Designing an antibody Fv against a mycobacterial secreted protein

The target is a secreted protein from Mycobacterium: MRVSLFLSDAAQADAQSGKVHALGLGWRQCQTPTPPFALVLFLDIDWDETNKQHQLKCQLLTADGDPVVVPGPHGPQRILFEAAAEAGRAPGAIHGTSVRMPLTLNIPAGIPLEPGIYEWRVEVEGYERATAVEAFIVAGGGHPPASCG

The starting binder, numbered sequentially along each chain: VH: DVQLQESGPSLVKPSQTLSLTCSVTGDSISEKAWSWIRKFPGNRLEYMGYVDYDGYTYYNPSLKSRISITRDTSKNQYYLDLNSVTTEDTATYYCANGKLEYWGQGTLVTVSA VL: DIVLTQSPATLSVTPGNSVSLSCRASQSVQNFLHWYQQKSHESPRLLIKYASTLMSGIPSRFRGRGRGTRFRLSINSVETEDFGMYFCQQSYTRPKTFGGGTKLEIK

Computed backbone of the complex, before any changes:
Amino acid sequence: MRVSLFLSDAAQADAQSGKVHALGLGWRQCQTPTPPFALVLFLDIDWDETNKQHQLKCQLLTADGDPVVVPGPHGPQRILFEAAAEAGRAPGAIHGTSVRMPLTLNIPAGIPLEPGIYEWRVEVEGYERATAVEAFIVAGGGHPPASCG
Amino acid sequence: DVQLQESGPSLVKPSQTLSLTCSVTGDSISEKAWSWIRKFPGNRLEYMGYVDYDGYTYYNPSLKSRISITRDTSKNQYYLDLNSVTTEDTATYYCANGKLEYWGQGTLVTVSA
Amino acid sequence: DIVLTQSPATLSVTPGNSVSLSCRASQSVQNFLHWYQQKSHESPRLLIKYASTLMSGIPSRFRGRGRGTRFRLSINSVETEDFGMYFCQQSYTRPKTFGGGTKLEIK
């Protein structure tokens, strides 16, 4: 099992074609509060992993490994999304080949972030090595000086 | 009011495993990331790694398979194991939070025959 | 790894005078550069985060500036409690790295 993760401004997966339509793919710096954006995931599911349900967890962390916590209707809450994925074997599939499953997650605007480096982490339950991270920067305060000594 | 305290042996023989405990008070270790840092003779500081709030780890590549950071949330403690030590691992070892804002007092570990 | 080079290695000063410490990064760290003080027999203390943001409880005589590869820590009117080691640290890339330190000592 392998997973890939990308940041985009917007995305829509087409599971029938196995393709993703994405706008603004590959940004690495973000303002705060965040604009709307999308996570693009690809699961590469090995032959022996097909016809099984796989649980995914996507969460936002600081680069130091702390969870990002925001105000919510029931008090402070983490930025965490869960999903399930399952791929079958299409008729005529070549034995032993992997299946690529596209997934997208559209994130609404308004996440308040302090200056720092952040990462989205996706992980597949039961597969310790099936993880992916995608980092981005919220620049710290201070006006630039005329020179750096 | 977060406080961290290192404990463990001050002397370790070469080829053995250096094992340290960090005891945390004033915060739950299950909610945040926690780090180990060491300071060599001559004032060189090295970031060793962390255990995150979910129990995943990051290790400095310079330490590779020699390092293990674990935790026991029921005791509010986290641990450093450094395998196959040499005299070059002689240093003061610090535990700290993930942001490196709160540090323990440090414990000197000498690796000597 | 990003190498941080601090200069000078030792800085002797009479209390009341002002000093400036340098930190140079081997590549840009933007403003993800932090300053620590470590006095004898104490743990490091974070003074300044993100190049210029003074931590709560740190006296206003400390000032940081810089961006990219060149950073400075200034101490106006050094007090006797300021003597000790000063380290810069970057958090732009993993692993986090520290400078070799500047010893601030009484003249």

All structures and outcomes here are computed predictions, not laboratory measurements.

1. In silico, swapping L:glutamine 30 to methionine should not alter affinity for the target. (L: and H: mark the binder's light and heavy chains; target residues have no prefix.) In CDR-L1, L:Gln30 only grazes Ile137, whereas methionine rests against it. The nonpolar pairing is reasonable but brings no clear gain, so the parent sequence, the best design so far, stays unchanged.

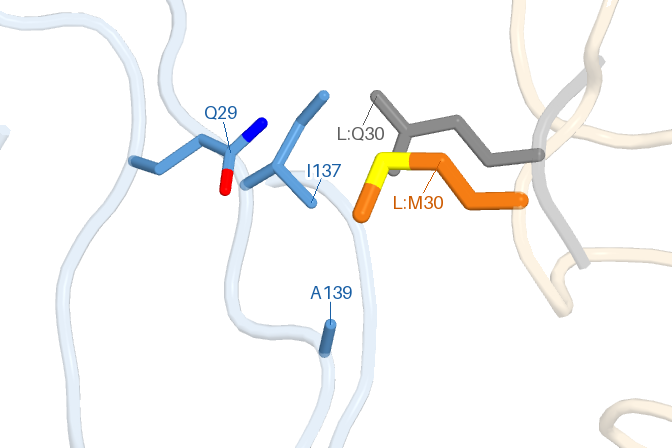
L:glutamine 30 to methionine near Gln29, Ile137 and Ala139, with the old side chain gray, the new one orange and target residues blue. These views use one predicted model apiece and draw its polar contacts as dashes; the text counts only contacts that most of the models share.

2. The complex bearing L:asparagine 31 to methionine is likely tighter than with the parent sequence. In CDR-L1, L:Asn31 touches Gly140 and hydrogen-bonds to its backbone. Methionine instead lies against Pro115 and Ala139, suggesting that covering these nonpolar residues is worth more than the hydrogen bond. The swap is carried forward.

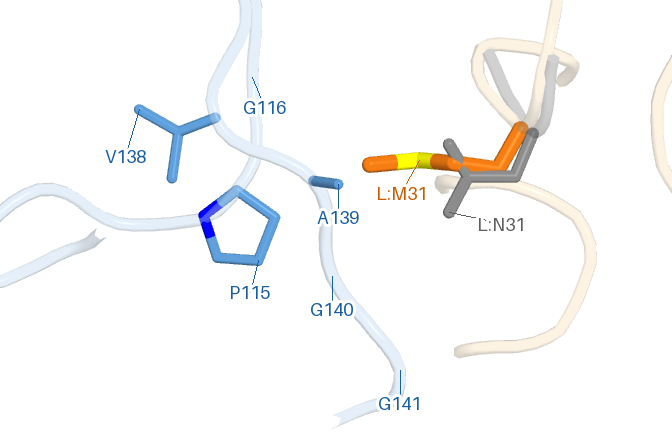
L:asparagine 31 to methionine, with target residues including Pro115, Ala139 and Gly140.

3. With L:threonine 93 to isoleucine in place, the binder is predicted to match the parent sequence. Neither side chain at this CDR-L3 position makes lasting contact with the target, which probably explains the indifference. Threonine stays.

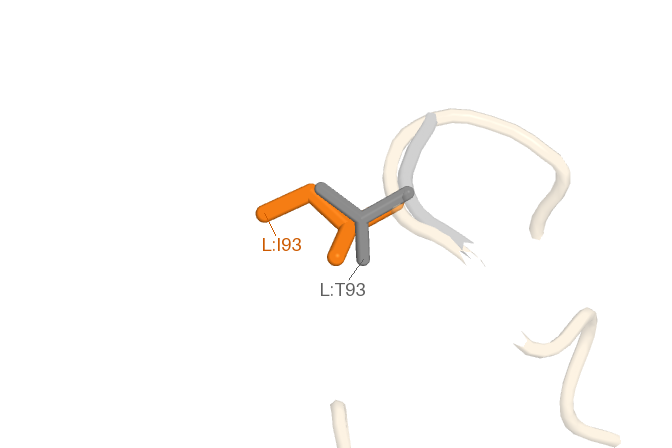
L:threonine 93 to isoleucine, with no target residue close enough to draw.

4. With H:tyrosine 56 to serine introduced, predicted affinity falls sharply. In CDR-H2, H:Tyr56 lies against Arg121 and Glu123 and hydrogen-bonds to the latter. The variant cannot be placed reliably on the target, so its contacts are unknown. Serine keeps a hydroxyl but presumably lacks the ring's reach and surface. Tyrosine stays.

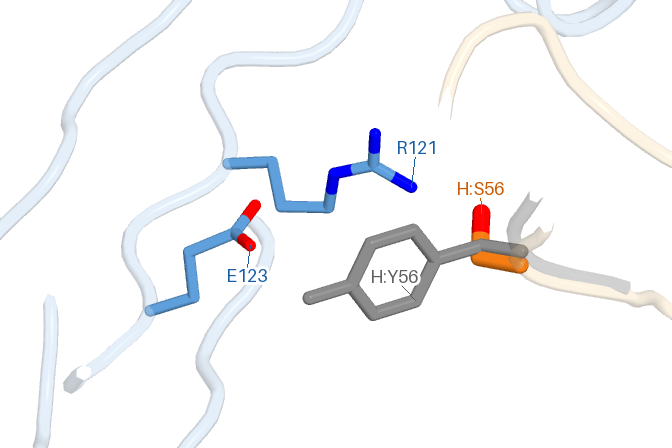
H:tyrosine 56 to serine, overlaid on the parent's pose beside Arg121 and Glu123.

5. For the H:tyrosine 58 to histidine variant, computed binding strength grows. Neither residue at this CDR-H2 position touches the target consistently, but nearby H:Tyr53 gains a backbone-to-backbone hydrogen bond with Gly65. The benefit may therefore be indirect, through the way the loop settles. Histidine joins the parent sequence.

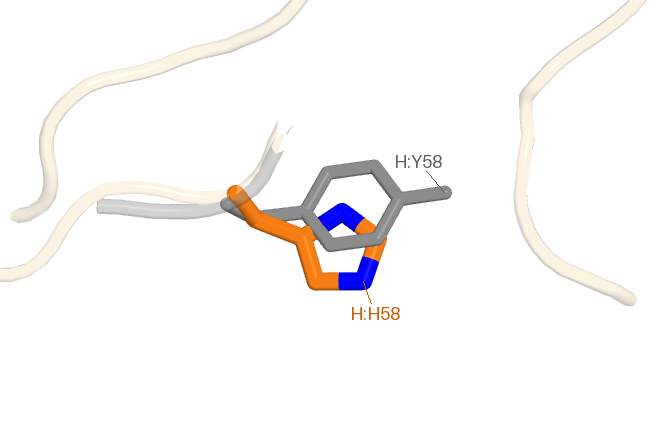
H:tyrosine 58 to histidine, with no target residue within drawing range.

6. The predicted binding verdict on L:phenylalanine 32 to leucine is that it worsens. In CDR-L1, L:Phe32 spans Gly116, Ile117 and Ile137. The smaller leucine loses Ile137, and new contacts of L:Tyr50 with Pro115 and L:Tyr92 with Ile117 apparently do not compensate. The swap is dropped.

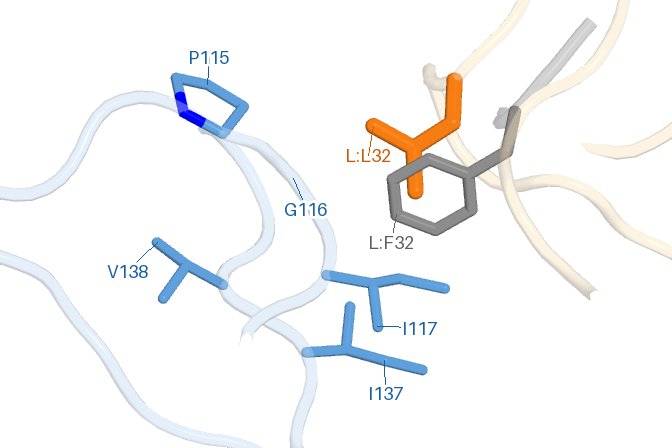
L:phenylalanine 32 to leucine, with target residues including Gly116, Ile117 and Ile137.

7. In silico, H:aspartate 52 to asparagine should greatly lower affinity. In CDR-H2, H:Asp52 sits against Gly65 and forms a salt bridge with Arg121. Asparagine is similar in size but neutral, which points to charge as the important property, although the variant yields no trustworthy pose to inspect. Aspartate stays.

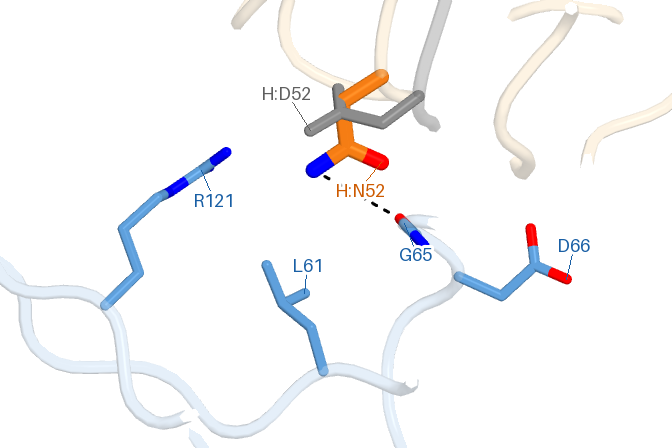
H:aspartate 52 to asparagine, beside Leu61, Gly65, Asp66 and Arg121.

8. The complex bearing L:serine 91 to alanine is likely no tighter or looser than with the parent sequence. Both residues, in CDR-L3, merely brush Ile117, so the hydroxyl seems dispensable. Elsewhere H:Lys99 loses its packing against Asp64 at no evident cost. Serine is retained.

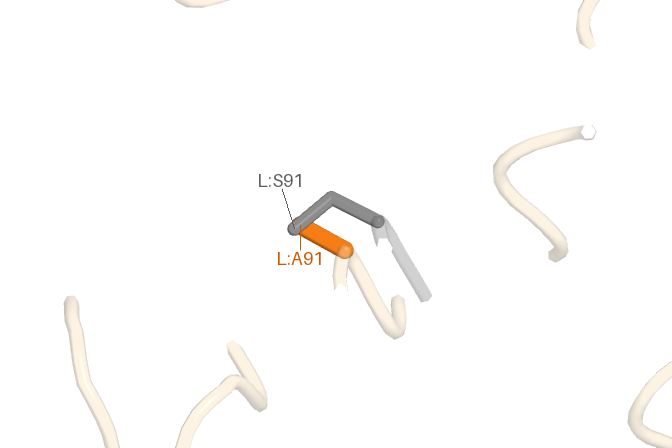
L:serine 91 to alanine, with no target residue near enough to show.

9. With L:phenylalanine 32 to isoleucine in place, the binder is expected to underperform the parent sequence. As in round 6, Gly116 and Ile117 stay covered and Ile137 is lost, while L:Tyr50 and L:Tyr92 gain the same contacts. Hydrophobicity alone seems insufficient without the ring's reach. Phenylalanine stays.

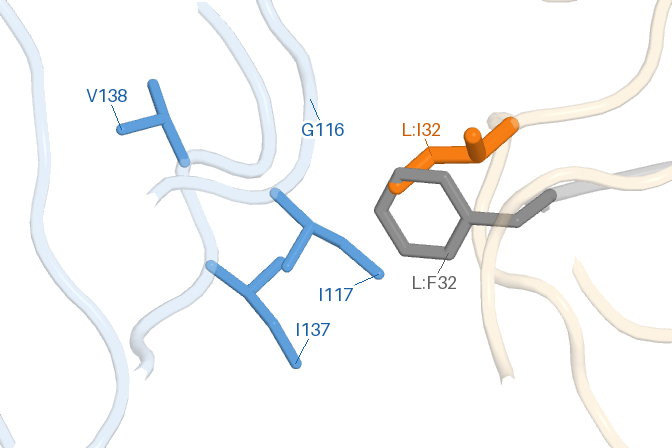
L:phenylalanine 32 to isoleucine, beside Gly116, Ile117, Ile137 and Val138.

10. With L:tyrosine 50 to phenylalanine introduced, modelled affinity holds steady. In CDR-L2, L:Tyr50 hydrogen-bonds to the backbone of Pro115. Phenylalanine has no hydroxyl and leans on the proline instead, apparently an even trade. The parent sequence is unchanged.

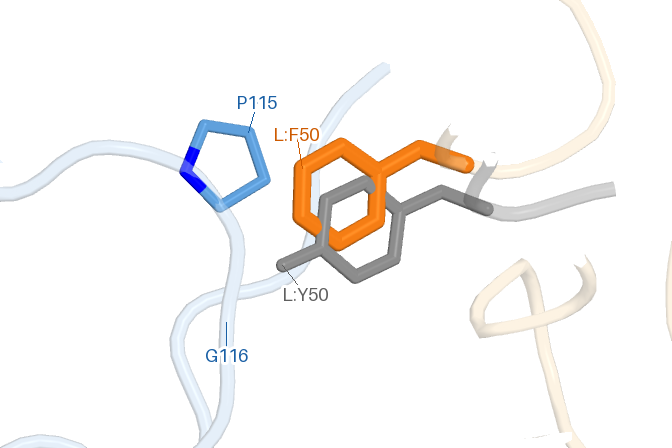
L:tyrosine 50 to phenylalanine, beside Pro115 and Gly116.

11. For the variant combining L:phenylalanine 32 to tyrosine with L:tyrosine 50 to leucine, predicted binding strength shrinks greatly. L:Tyr32 keeps Gly116 and hydrogen-bonds to the Val138 backbone, but loses Ile117 and Ile137. L:Leu50 gives up the bond to Pro115 and finds no stable partner, while H:Tyr56 gains contact with Thr131. This round alone cannot divide the blame, and neither swap is kept.

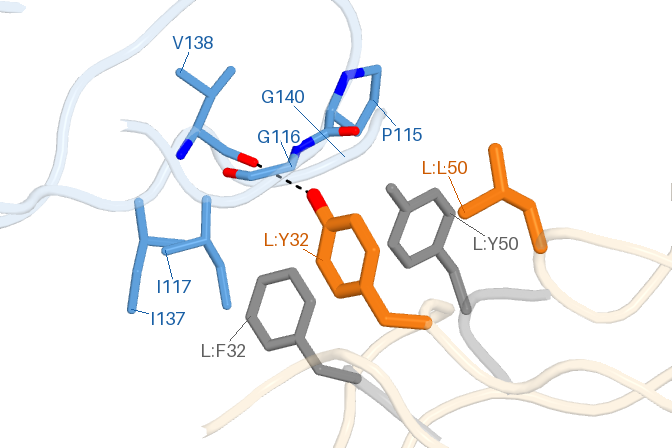
L:phenylalanine 32 to tyrosine and L:tyrosine 50 to leucine, with target residues including Pro115, Gly116 and Val138.

12. The computed verdict on L:phenylalanine 32 to tyrosine alone is much worse binding, so this swap suffices for a large loss. The ring still covers Gly116, Ile117 and Ile137, and tyrosine adds hydrogen bonds to the backbones of Gly116 and Val138. However, H:Tyr53 loses its bond to Gly65 and H:Lys99 its packing against Asp64. Accommodating the hydroxyl may shift the binder at the heavy chain's expense. The swap is dropped.

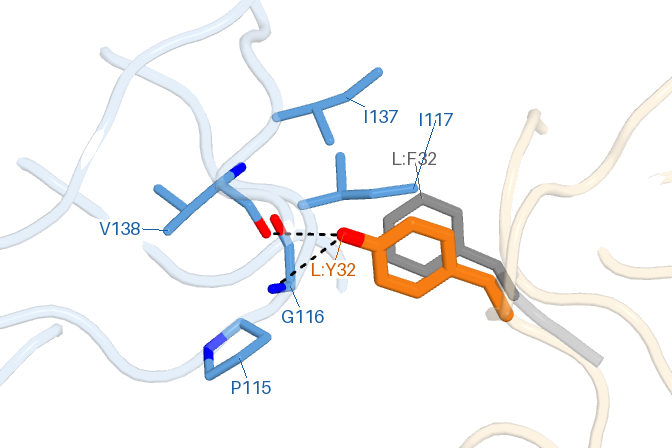
L:phenylalanine 32 to tyrosine, with target residues including Gly116, Ile117, Ile137 and Val138.

13. In silico, H:lysine 32 to tryptophan together with H:tyrosine 50 to histidine should raise affinity. In CDR-H1, H:Lys32 hardly reaches Asp66, whereas the broad tryptophan ring rests on it. In CDR-H2, H:Tyr50 presses against Asp64 and Gly65, while histidine only skims these and Ala63. H:Lys99 also loses its packing against Asp64. Added surface at H:32 or reduced crowding at H:50 could be responsible, but their effects cannot be separated. Both swaps are carried forward.

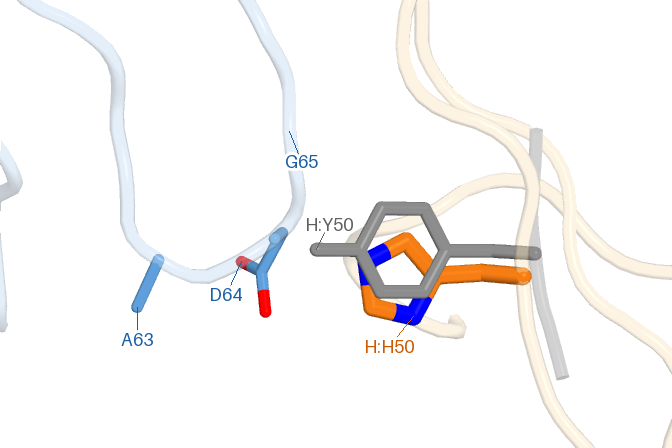
H:tyrosine 50 to histidine, beside Ala63, Asp64 and Gly65.

14. The complex bearing H:lysine 99 to arginine and L:glutamine 30 to leucine is likely about as tight as with the parent sequence. In CDR-H3, lysine's glancing contact with Asp64 and Asp66 gives way to an arginine salt bridge with Asp66. Leucine settles against Ile137, which glutamine only grazes. These closer contacts do not explain the flat result, and neither swap is kept.

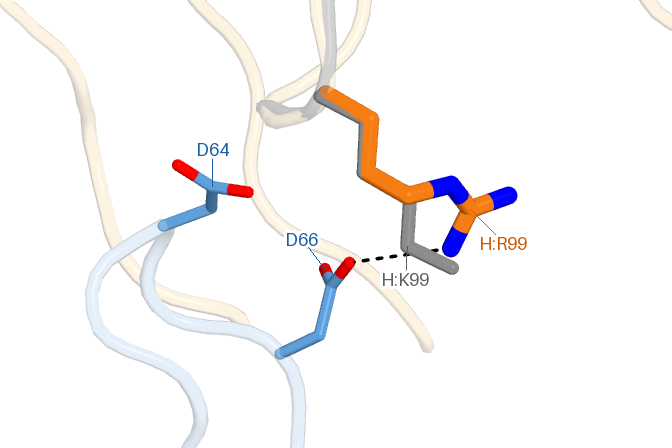
H:lysine 99 to arginine, beside Asp64 and Asp66.

15. With L:leucine 33 to valine in place, the binder is predicted to match the parent sequence. This CDR-L1 position has no persistent target contact before or after, and the smaller nonpolar side chain seems tolerated. Leucine stays.

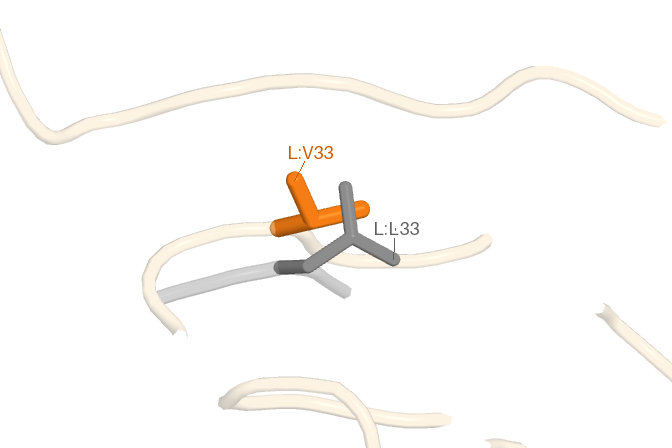
L:leucine 33 to valine, with no target residue close enough to appear.

16. With H:alanine 33 to histidine introduced, expected affinity falls steeply. In CDR-H1, H:Ala33 fits against Gly65 and makes a backbone hydrogen bond to Asp66. Histidine keeps that bond and adds another to Asp66, but trades Gly65 for contact with Asp64 and Asp66. H:His50 now also touches Asp64 and bonds to its backbone, while H:Asp54 loses its salt bridge with Arg121. The added bulk plausibly displaces CDR-H2, costing more than the new bonds return. Alanine stays.

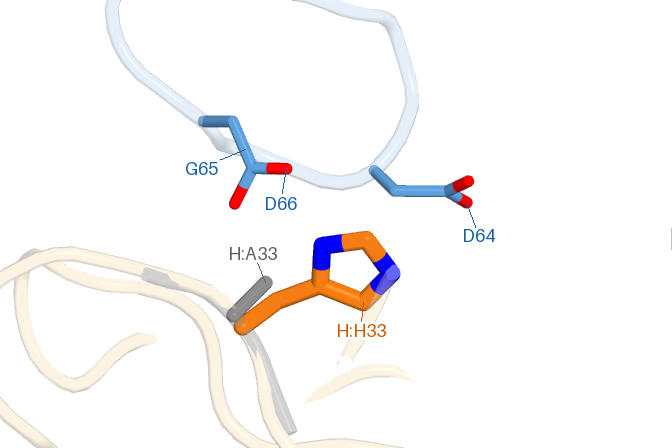
H:alanine 33 to histidine, beside Asp64, Gly65 and Asp66.

The best design overall comes from round 13: VH: DVQLQESGPSLVKPSQTLSLTCSVTGDSISEWAWSWIRKFPGNRLEYMGHVDYDGYTHYNPSLKSRISITRDTSKNQYYLDLNSVTTEDTATYYCANGKLEYWGQGTLVTVSA VL: DIVLTQSPATLSVTPGNSVSLSCRASQSVQMFLHWYQQKSHESPRLLIKYASTLMSGIPSRFRGRGRGTRFRLSINSVETEDFGMYFCQQSYTRPKTFGGGTKLEIK

It carries L:Met31, H:Trp32, H:His50 and H:His58. It is predicted to bind far better than the starting binder, with moderate confidence in the modelled interface.

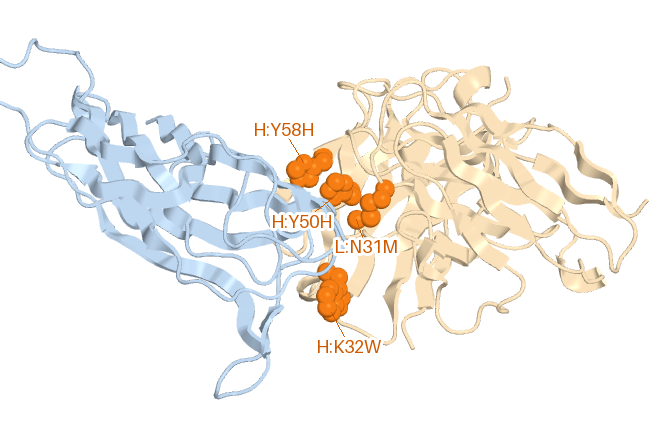
The whole final complex, with the target pale blue, the binder pale orange and side chains that differ from the start as orange spheres.

On the heavy chain, the predictions favor a negative charge at H:52 and a large aromatic side chain at H:56, both meeting Arg121, and a small residue at H:33 against Gly65. They also favor histidine at H:58 and the pairing of H:Trp32 with H:His50. On the light chain, they favor methionine at L:31, against Pro115 and Ala139, and phenylalanine at L:32, across Gly116, Ile117 and Ile137. Either tyrosine or phenylalanine serves at L:50.

Other modelled contacts are untested by swaps. H:Tyr53 lies against Gln59, Leu61, Pro67 and Arg78, and L:Tyr92 against Ile137. Salt bridges join H:Glu31 to Arg78, H:Asp54 to Arg121, L:Arg94 to Glu119 and L:Lys96 to Asp64.

The predictions argue against neutralizing H:Asp52, cutting H:Tyr56 down to serine, placing a bulky residue at H:33, or replacing L:Phe32 with a branched aliphatic residue or tyrosine. They favor preserving the existing fit over adding hydrogen bonds that come with lost contacts elsewhere.